Scientist: A phenylalanine juts from a helix in this site, next to a loop and a short strand. The target is a polymerase beta nucleotidyltransferase domain-containing protein from the PVC group, and the binder is a nanobody, numbered sequentially along its chain.

The target reads: MKDIIEKIKTAICDLEKTNGNILVFALFLREGLFDKWDIIVAASWLDSKKMDDYKIISSEIQKVLNDSEFLQFSRIVILDQDDPVVSFLQNLKTIKNGSYQEFSGEVLSNQFGFTIKRAYLLRSQKIDKTSSN

The starting nanobody reads: EVQLVESGGGLVQAGGSLRLSCVASGIISDGWNMAWYRQPPGNERDWVATILVDVTRYADSVKGRFTVSRDNAKNTLYLQMNSLEPEDTATYYCWDGYRGIWGQGTLVTVSS

Folding the sequences together gives this model.
Amino acid sequence: MKDIIEKIKTAICDLEKTNGNILVFALFLREGLFDKWDIIVAASWLDSKKMDDYKIISSEIQKVLNDSEFLQFSRIVILDQDDPVVSFLQNLKTIKNGSYQEFSGEVLSNQFGFTIKRAYLLRSQKIDKTSSN
Amino acid sequence: EVQLVESGGGLVQAGGSLRLSCVASGIISDGWNMAWYRQPPGNERDWVATILVDVTRYADSVKGRFTVSRDNAKNTLYLQMNSLEPEDTATYYCWDGYRGIWGQGTLVTVSS
Repeated sequence: MKDIIEKIKTAICDLEKTNGNILVFALFLREGLFDKWDIIVAASWLDSKKMDDYKIISSEIQKVLNDSEFLQFSRIVILDQDDPVVSFLQNLKTIKNGSYQEFSGEVLSNQFGFTIKRAYLLRSQKIDKTSSN
Repeated sequence: EVQLVESGGGLVQAGGSLRLSCVASGIISDGWNMAWYRQPPGNERDWVATILVDVTRYADSVKGRFTVSRDNAKNTLYLQMNSLEPEDTATYYCWDGYRGIWGQGTLVTVSS
């Protein structure tokens, strides 16, 4: 898993260079899906209803993963930036470049309608509001 | 409960083609990783092909011969199999990565 996380960090950096800041990027391991991870992502430039936005994420992820690694992911979940899950993850830990945090599933399971065994939080940040107000 | 039902298997001569279908009884989404696996007689279930959004990946043994695709309007995942070889003989299973469910399988037999 550590090698995959380093590869995903590369994809996150490339996504941010091209598109802008990512508010949340996480990998969730659901109960009953051993070795299968959900990609959870939120950014102001992503819309959960636009399939082209999913293509942006899948294209960058596939560039850094080999076949066996790519098979370990079950889905891509885009969260809109006002989703309560985004705020929840941002308040757990701020994570910017170069780091990640592992959480036990119990911290997260009450926020989702399913049991999470383990999670990695790879990006977690808030966009600063303009100070002009 | 959503179910996956594979079809299109059968007996085919080496060099022939088959198209497998996997019909879900509910919606499917491009955001989900969906895949084909196969289990040769007396062997373990092996990965064949996967699709996530528009990205496709294939096992080395089937590259250039097999194509995975899906039609969300029909809730269907496809596997086009060309240039079939006796080593392709297996029960083929559809996998839905969002729901974590398998189909019951469809048997493909390739004769020499």

Colleague: That phenylalanine is the target's Phe70. Every structure and effect here is computed, with no experimental confirmation. Each round makes a replacement in the template, meaning the best binder so far, and is judged against it.

Scientist: Tell me if Asp54→Trp, in CDR2, compromises predicted binding.

Colleague: Yes, severely. Asp54 rests against the target's Lys55, whereas the tryptophan variant has no reliable placement. A bulky, neutral ring may be a poor substitute for a small acid beside that lysine.

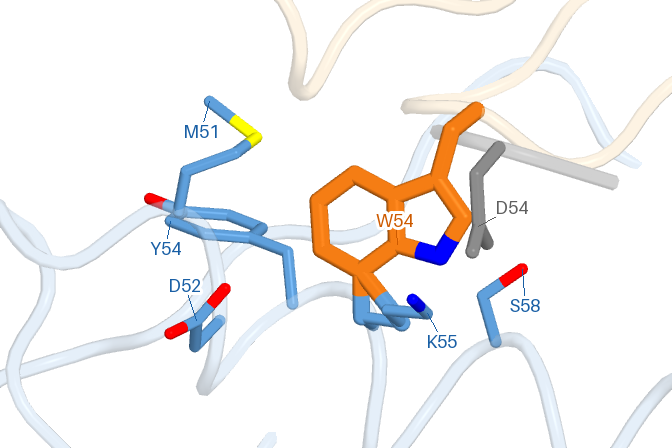
Asp54→Trp near the target's Tyr54, Lys55 and Ser58, with the old side chain gray, the new one orange and target residues blue. The close-ups each come from a single predicted structure, whose polar contacts are dashed; the discussion ignores those that don't recur across predictions.

Scientist: How would Val55→Ile, next door, change the interaction?

Colleague: It is predicted to weaken it. Valine sits against the target's Ser58, Gln62 and Phe70, and with isoleucine the docking becomes uncertain. Even a slightly longer branch may fit poorly.

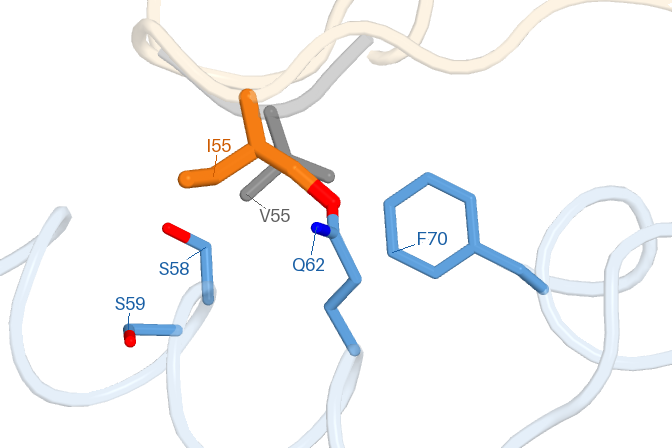
Val55→Ile with the target's Ser58, Gln62 and Phe70.

Scientist: Is the CDR3 variant Tyr98→Arg a weaker or stronger partner?

Colleague: Weaker, by prediction. Tyr98 lies on the target's Arg75 and hydrogen-bonds through its backbone to the target's Arg30. The variant gives no dependable structure, perhaps because it brings positive charge to those arginines.

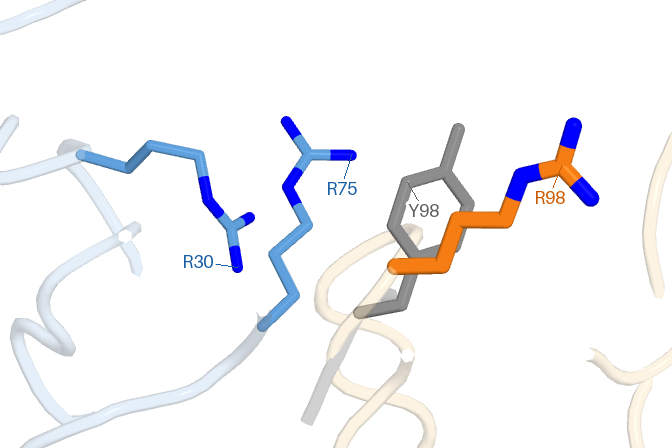
Tyr98→Arg with the target's Arg30 and Arg75.

Scientist: Would the Arg57→Tyr variant, in CDR2, be expected to bind less well than the template?

Colleague: Yes, much weaker binding is predicted. Arg57 lies against the target's Asp67 and Phe70, forms a salt bridge with that aspartate, and hydrogen-bonds to the backbone of Gln62, Leu65 and Asn66. Tyrosine yields no settled arrangement, and I suspect its rigid ring is hard to accommodate.

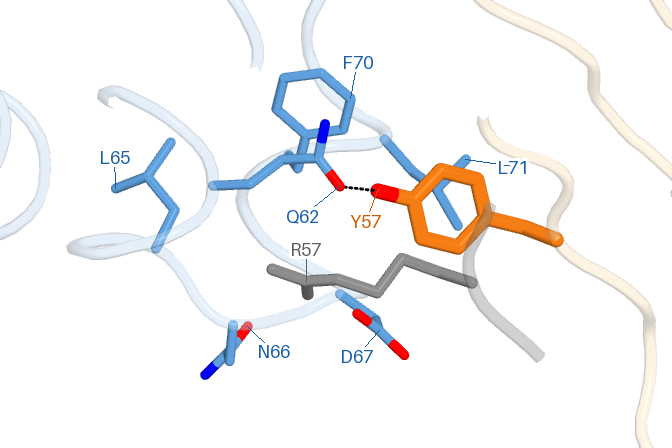
Arg57→Tyr with the target's Gln62, Leu65, Asn66, Asp67 and Phe70.

Scientist: Could Arg57→Leu give the binder a tighter predicted hold?

Colleague: Yes, a tighter hold is predicted, and this becomes the template. Leucine gives up the salt bridge and hydrogen bonds but nestles against the target's Asp67, Phe70 and Leu71. Compact hydrophobic packing seems worth more here, even though the binder's Trp47, Thr50 and Leu52 lose touch with the target's Asp67, Phe70 and Ile76, respectively.

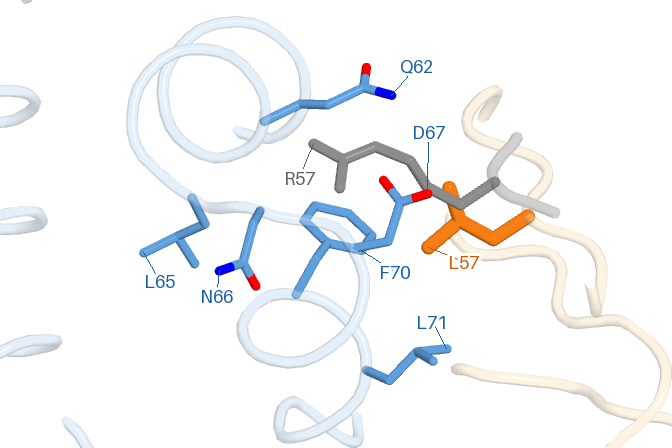
Arg57→Leu with the target's Asp67, Phe70 and Leu71.

Scientist: Tell me if Tyr98→Phe compromises predicted binding.

Colleague: Yes, heavily. Only the hydroxyl goes, yet the complex no longer takes a convincing shape. Tyrosine's bond to the target's Arg30 uses its backbone, and phenylalanine could also lie on Arg75, so the contacts don't explain this.

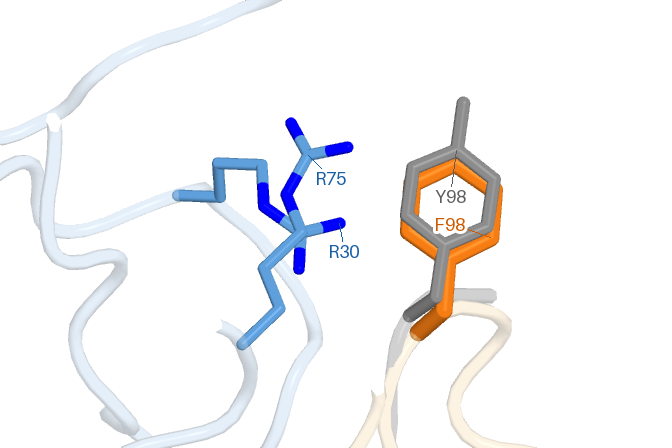
Tyr98→Phe with the target's Arg30 and Arg75.

Scientist: How would Leu57→Lys change the interaction?

Colleague: It is expected to weaken it greatly. Leucine's packing on the target's Asp67, Phe70 and Leu71 gives way to an unresolved fit. Lysine probably offers neither leucine's hydrophobic tip nor arginine's spread of hydrogen bonds.

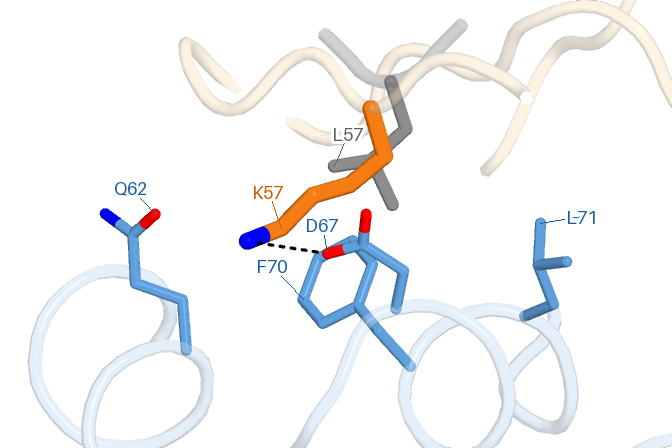
Leu57→Lys with the target's Asp67, Phe70 and Leu71.

Scientist: With Leu57 in place, is the Val55→Ile variant a weaker or stronger partner?

Colleague: Weaker again, the prediction says. Valine now touches the target's Gln62 and Phe70, and isoleucine keeps those and reaches Ser58. Added contact evidently needn't mean a better fit.

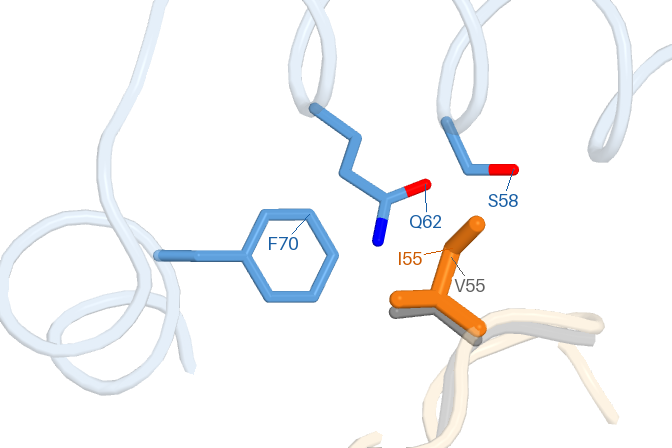
Val55→Ile with the target's Ser58, Gln62 and Phe70.

Scientist: Would the Leu52→Met variant, also in CDR2, be expected to bind less well?

Colleague: Yes, weaker binding is expected. Leucine leans on the target's Phe70. Methionine does too and extends to Arg75, while the binder's Val53 picks up the target's Met51. The flexible chain may cost more to immobilize than those gains repay.

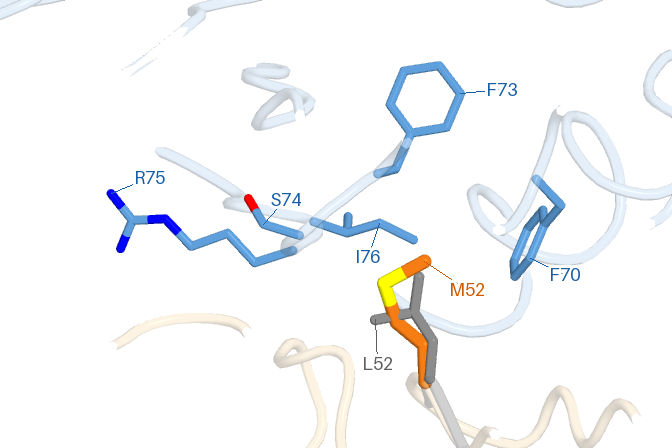
Leu52→Met with the target's Phe70 and Arg75.

Scientist: Could Asn33→Leu, in CDR1, tighten the predicted hold?

Colleague: No, the modelled hold is far looser. Asn33 hydrogen-bonds to the backbone of the target's Phe73, and both packs and pairs backbones with Ser74. The leucine variant finds no clear docking, plausibly because its side chain cannot satisfy that exposed backbone.

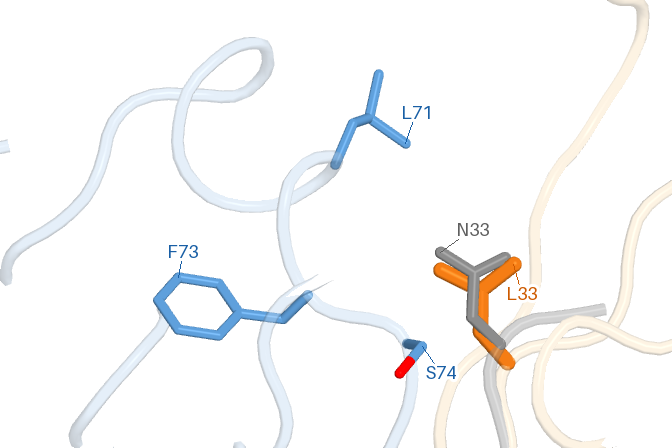
Asn33→Leu with the target's Leu71, Phe73 and Ser74.

Scientist: Tell me if Asn33→Gln compromises predicted binding.

Colleague: It doesn't; it is predicted to strengthen it, so Gln33 joins the template. Glutamine keeps asparagine's contacts with the target's Phe73 and Ser74 and adds a hydrogen bond to the backbone of Leu71. The longer amide seems to suit this loop.

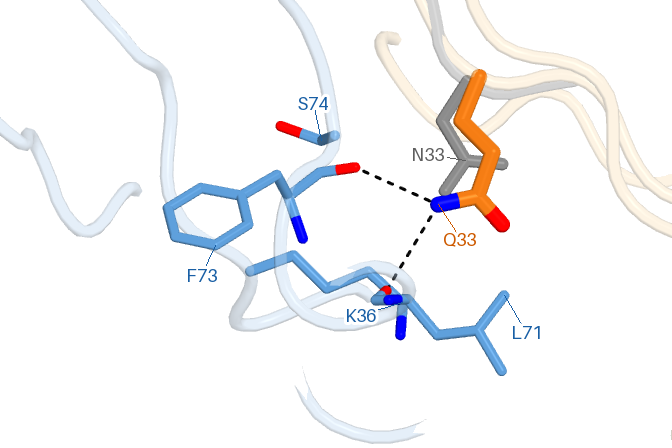
Asn33→Gln with the target's Leu71, Phe73 and Ser74.

Scientist: How would Trp32→Lys, in CDR1, change the interaction?

Colleague: It is computed to weaken it. Tryptophan lies against the target's Arg75, while lysine only grazes Ser74 and Arg75. The binder's Tyr98 gains a hydrogen bond to that arginine, but this apparently cannot replace a broad aromatic face.

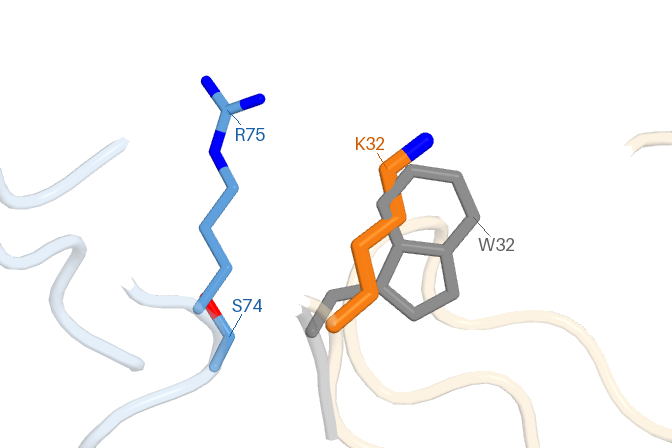
Trp32→Lys with the target's Ser74 and Arg75.

Scientist: Is the Gln33→Tyr variant a weaker or stronger partner?

Colleague: Much weaker, by prediction. Glutamine bonds to the target's backbone at Leu71, Phe73 and Ser74, whereas tyrosine leaves the binder's position in doubt. The ring is probably too large to present its hydroxyl there.

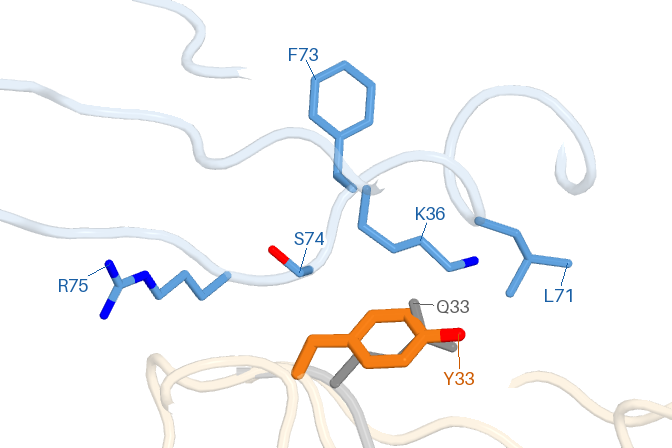
Gln33→Tyr with the target's Leu71, Phe73 and Ser74.

Scientist: Would the Arg99→Tyr variant, in CDR3, be expected to bind less well?

Colleague: Yes, weaker binding is predicted. Neither residue keeps steady contact with the target, and the binder's Gly97 even gains a backbone hydrogen bond to the target's Arg30. The contacts leave this loss unexplained.

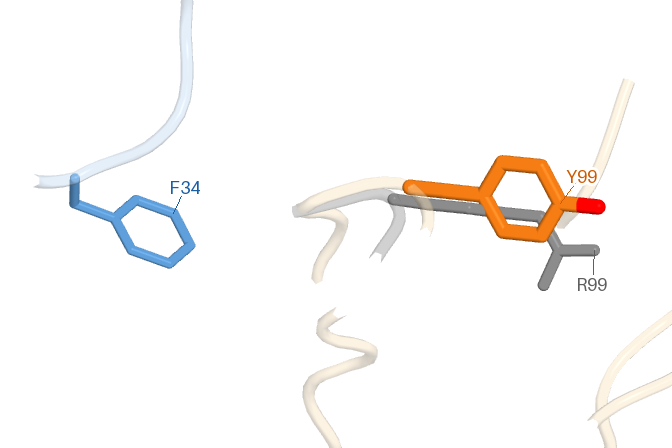
Arg99→Tyr with the target's Phe34.

Scientist: Could Gln33→Thr tighten the modelled hold?

Colleague: No, the predicted hold stays similar, and Gln33 remains. Threonine loses the bond to the target's Leu71, keeps the Phe73 and Ser74 contacts, and adds a bond to Ser74's backbone. A different polar group seems able to serve the same loop.

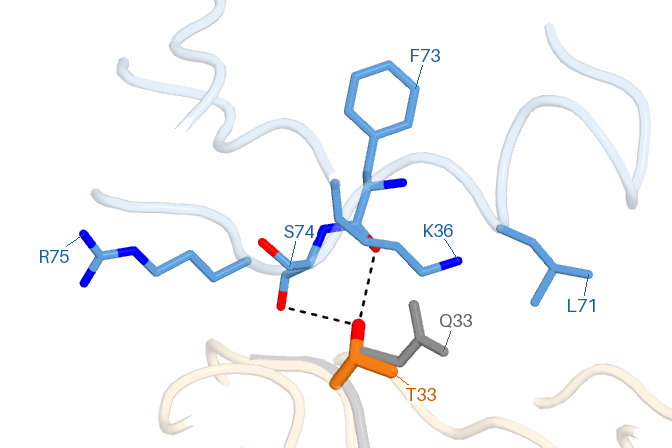
Gln33→Thr with the target's Leu71, Phe73 and Ser74.

Scientist: Tell me if Gly31→Thr, in CDR1, compromises predicted binding.

Colleague: It doesn't; it is computed to strengthen it greatly, and Thr31 enters the template. Glycine only pairs backbones with the target's Ile76. Threonine preserves that and packs against Met51 and Tyr54, presumably filling vacant space. The gain comes despite the binder's Leu57 and Trp95 parting from the target's Leu71 and Phe34, respectively.

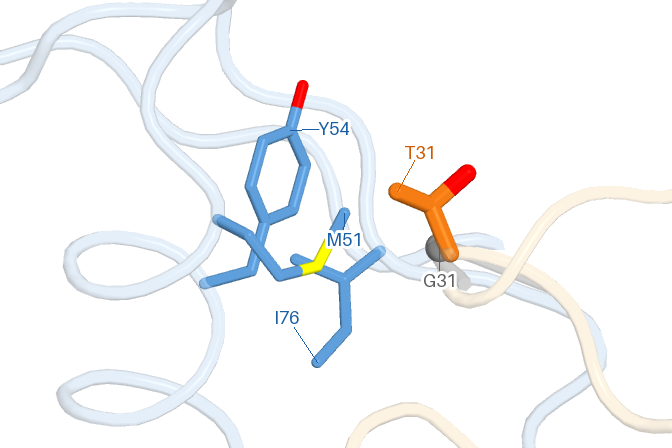
Gly31→Thr with the target's Met51, Tyr54 and Ile76.

Scientist: How would Tyr58→Leu, in CDR2, change the interaction?

Colleague: It likely wouldn't change predicted binding, so the template stands. Tyrosine merely brushes the target's Asp67 and leucine makes no lasting contact, suggesting a peripheral position.

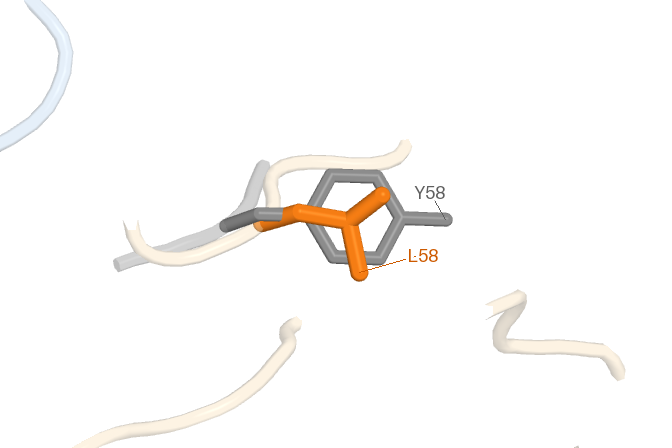
Tyr58→Leu, with no target residue close enough to draw.

Scientist: Is the Leu57→Phe variant a weaker or stronger partner?

Colleague: Far weaker, as modelled. Both residues pack on the target's Asp67 and Phe70, but the binder's Thr31 loses the target's Met51. The ring may nudge the whole nanobody out of position.

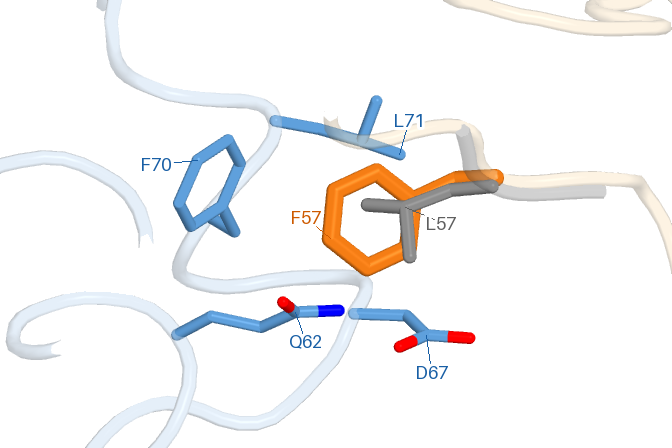
Leu57→Phe with the target's Asp67 and Phe70.

Scientist: Which design comes out best overall?

Colleague: The one carrying Arg57→Leu, Asn33→Gln and Gly31→Thr. It is predicted to bind far better than the start, with a confidently modelled interface.

Its sequence is: EVQLVESGGGLVQAGGSLRLSCVASGIISDTWQMAWYRQPPGNERDWVATILVDVTLYADSVKGRFTVSRDNAKNTLYLQMNSLEPEDTATYYCWDGYRGIWGQGTLVTVSS

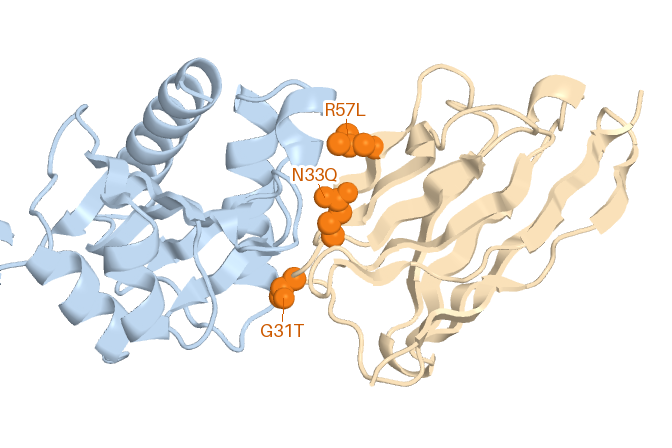
The final complex, with the target pale blue, the binder pale orange and side chains that differ from the start as orange spheres.

Scientist: So what does this target want from a binder?

Colleague: The predictions favor compact aliphatic side chains around the target's Phe70, namely the binder's Leu52, Val55 and Leu57. In CDR1, they favor Thr31 against the target's Met51 and Tyr54, with its backbone paired to Ile76. They also favor a modest polar residue at binder position 33, glutamine or threonine, to bond with the target's backbone around Phe73 and Ser74. The binder's Trp32 and Tyr98 are best kept against the target's Arg75, and its Asp54 beside the target's Lys55.

On the binder, the predictions argue against rings at 33, 54 and 57, leucine at 33, longer chains at 52 and 55, and positive charge at 32, 57 and 98. They also disfavor phenylalanine at 98 and tyrosine at 99, for reasons the contacts don't reveal.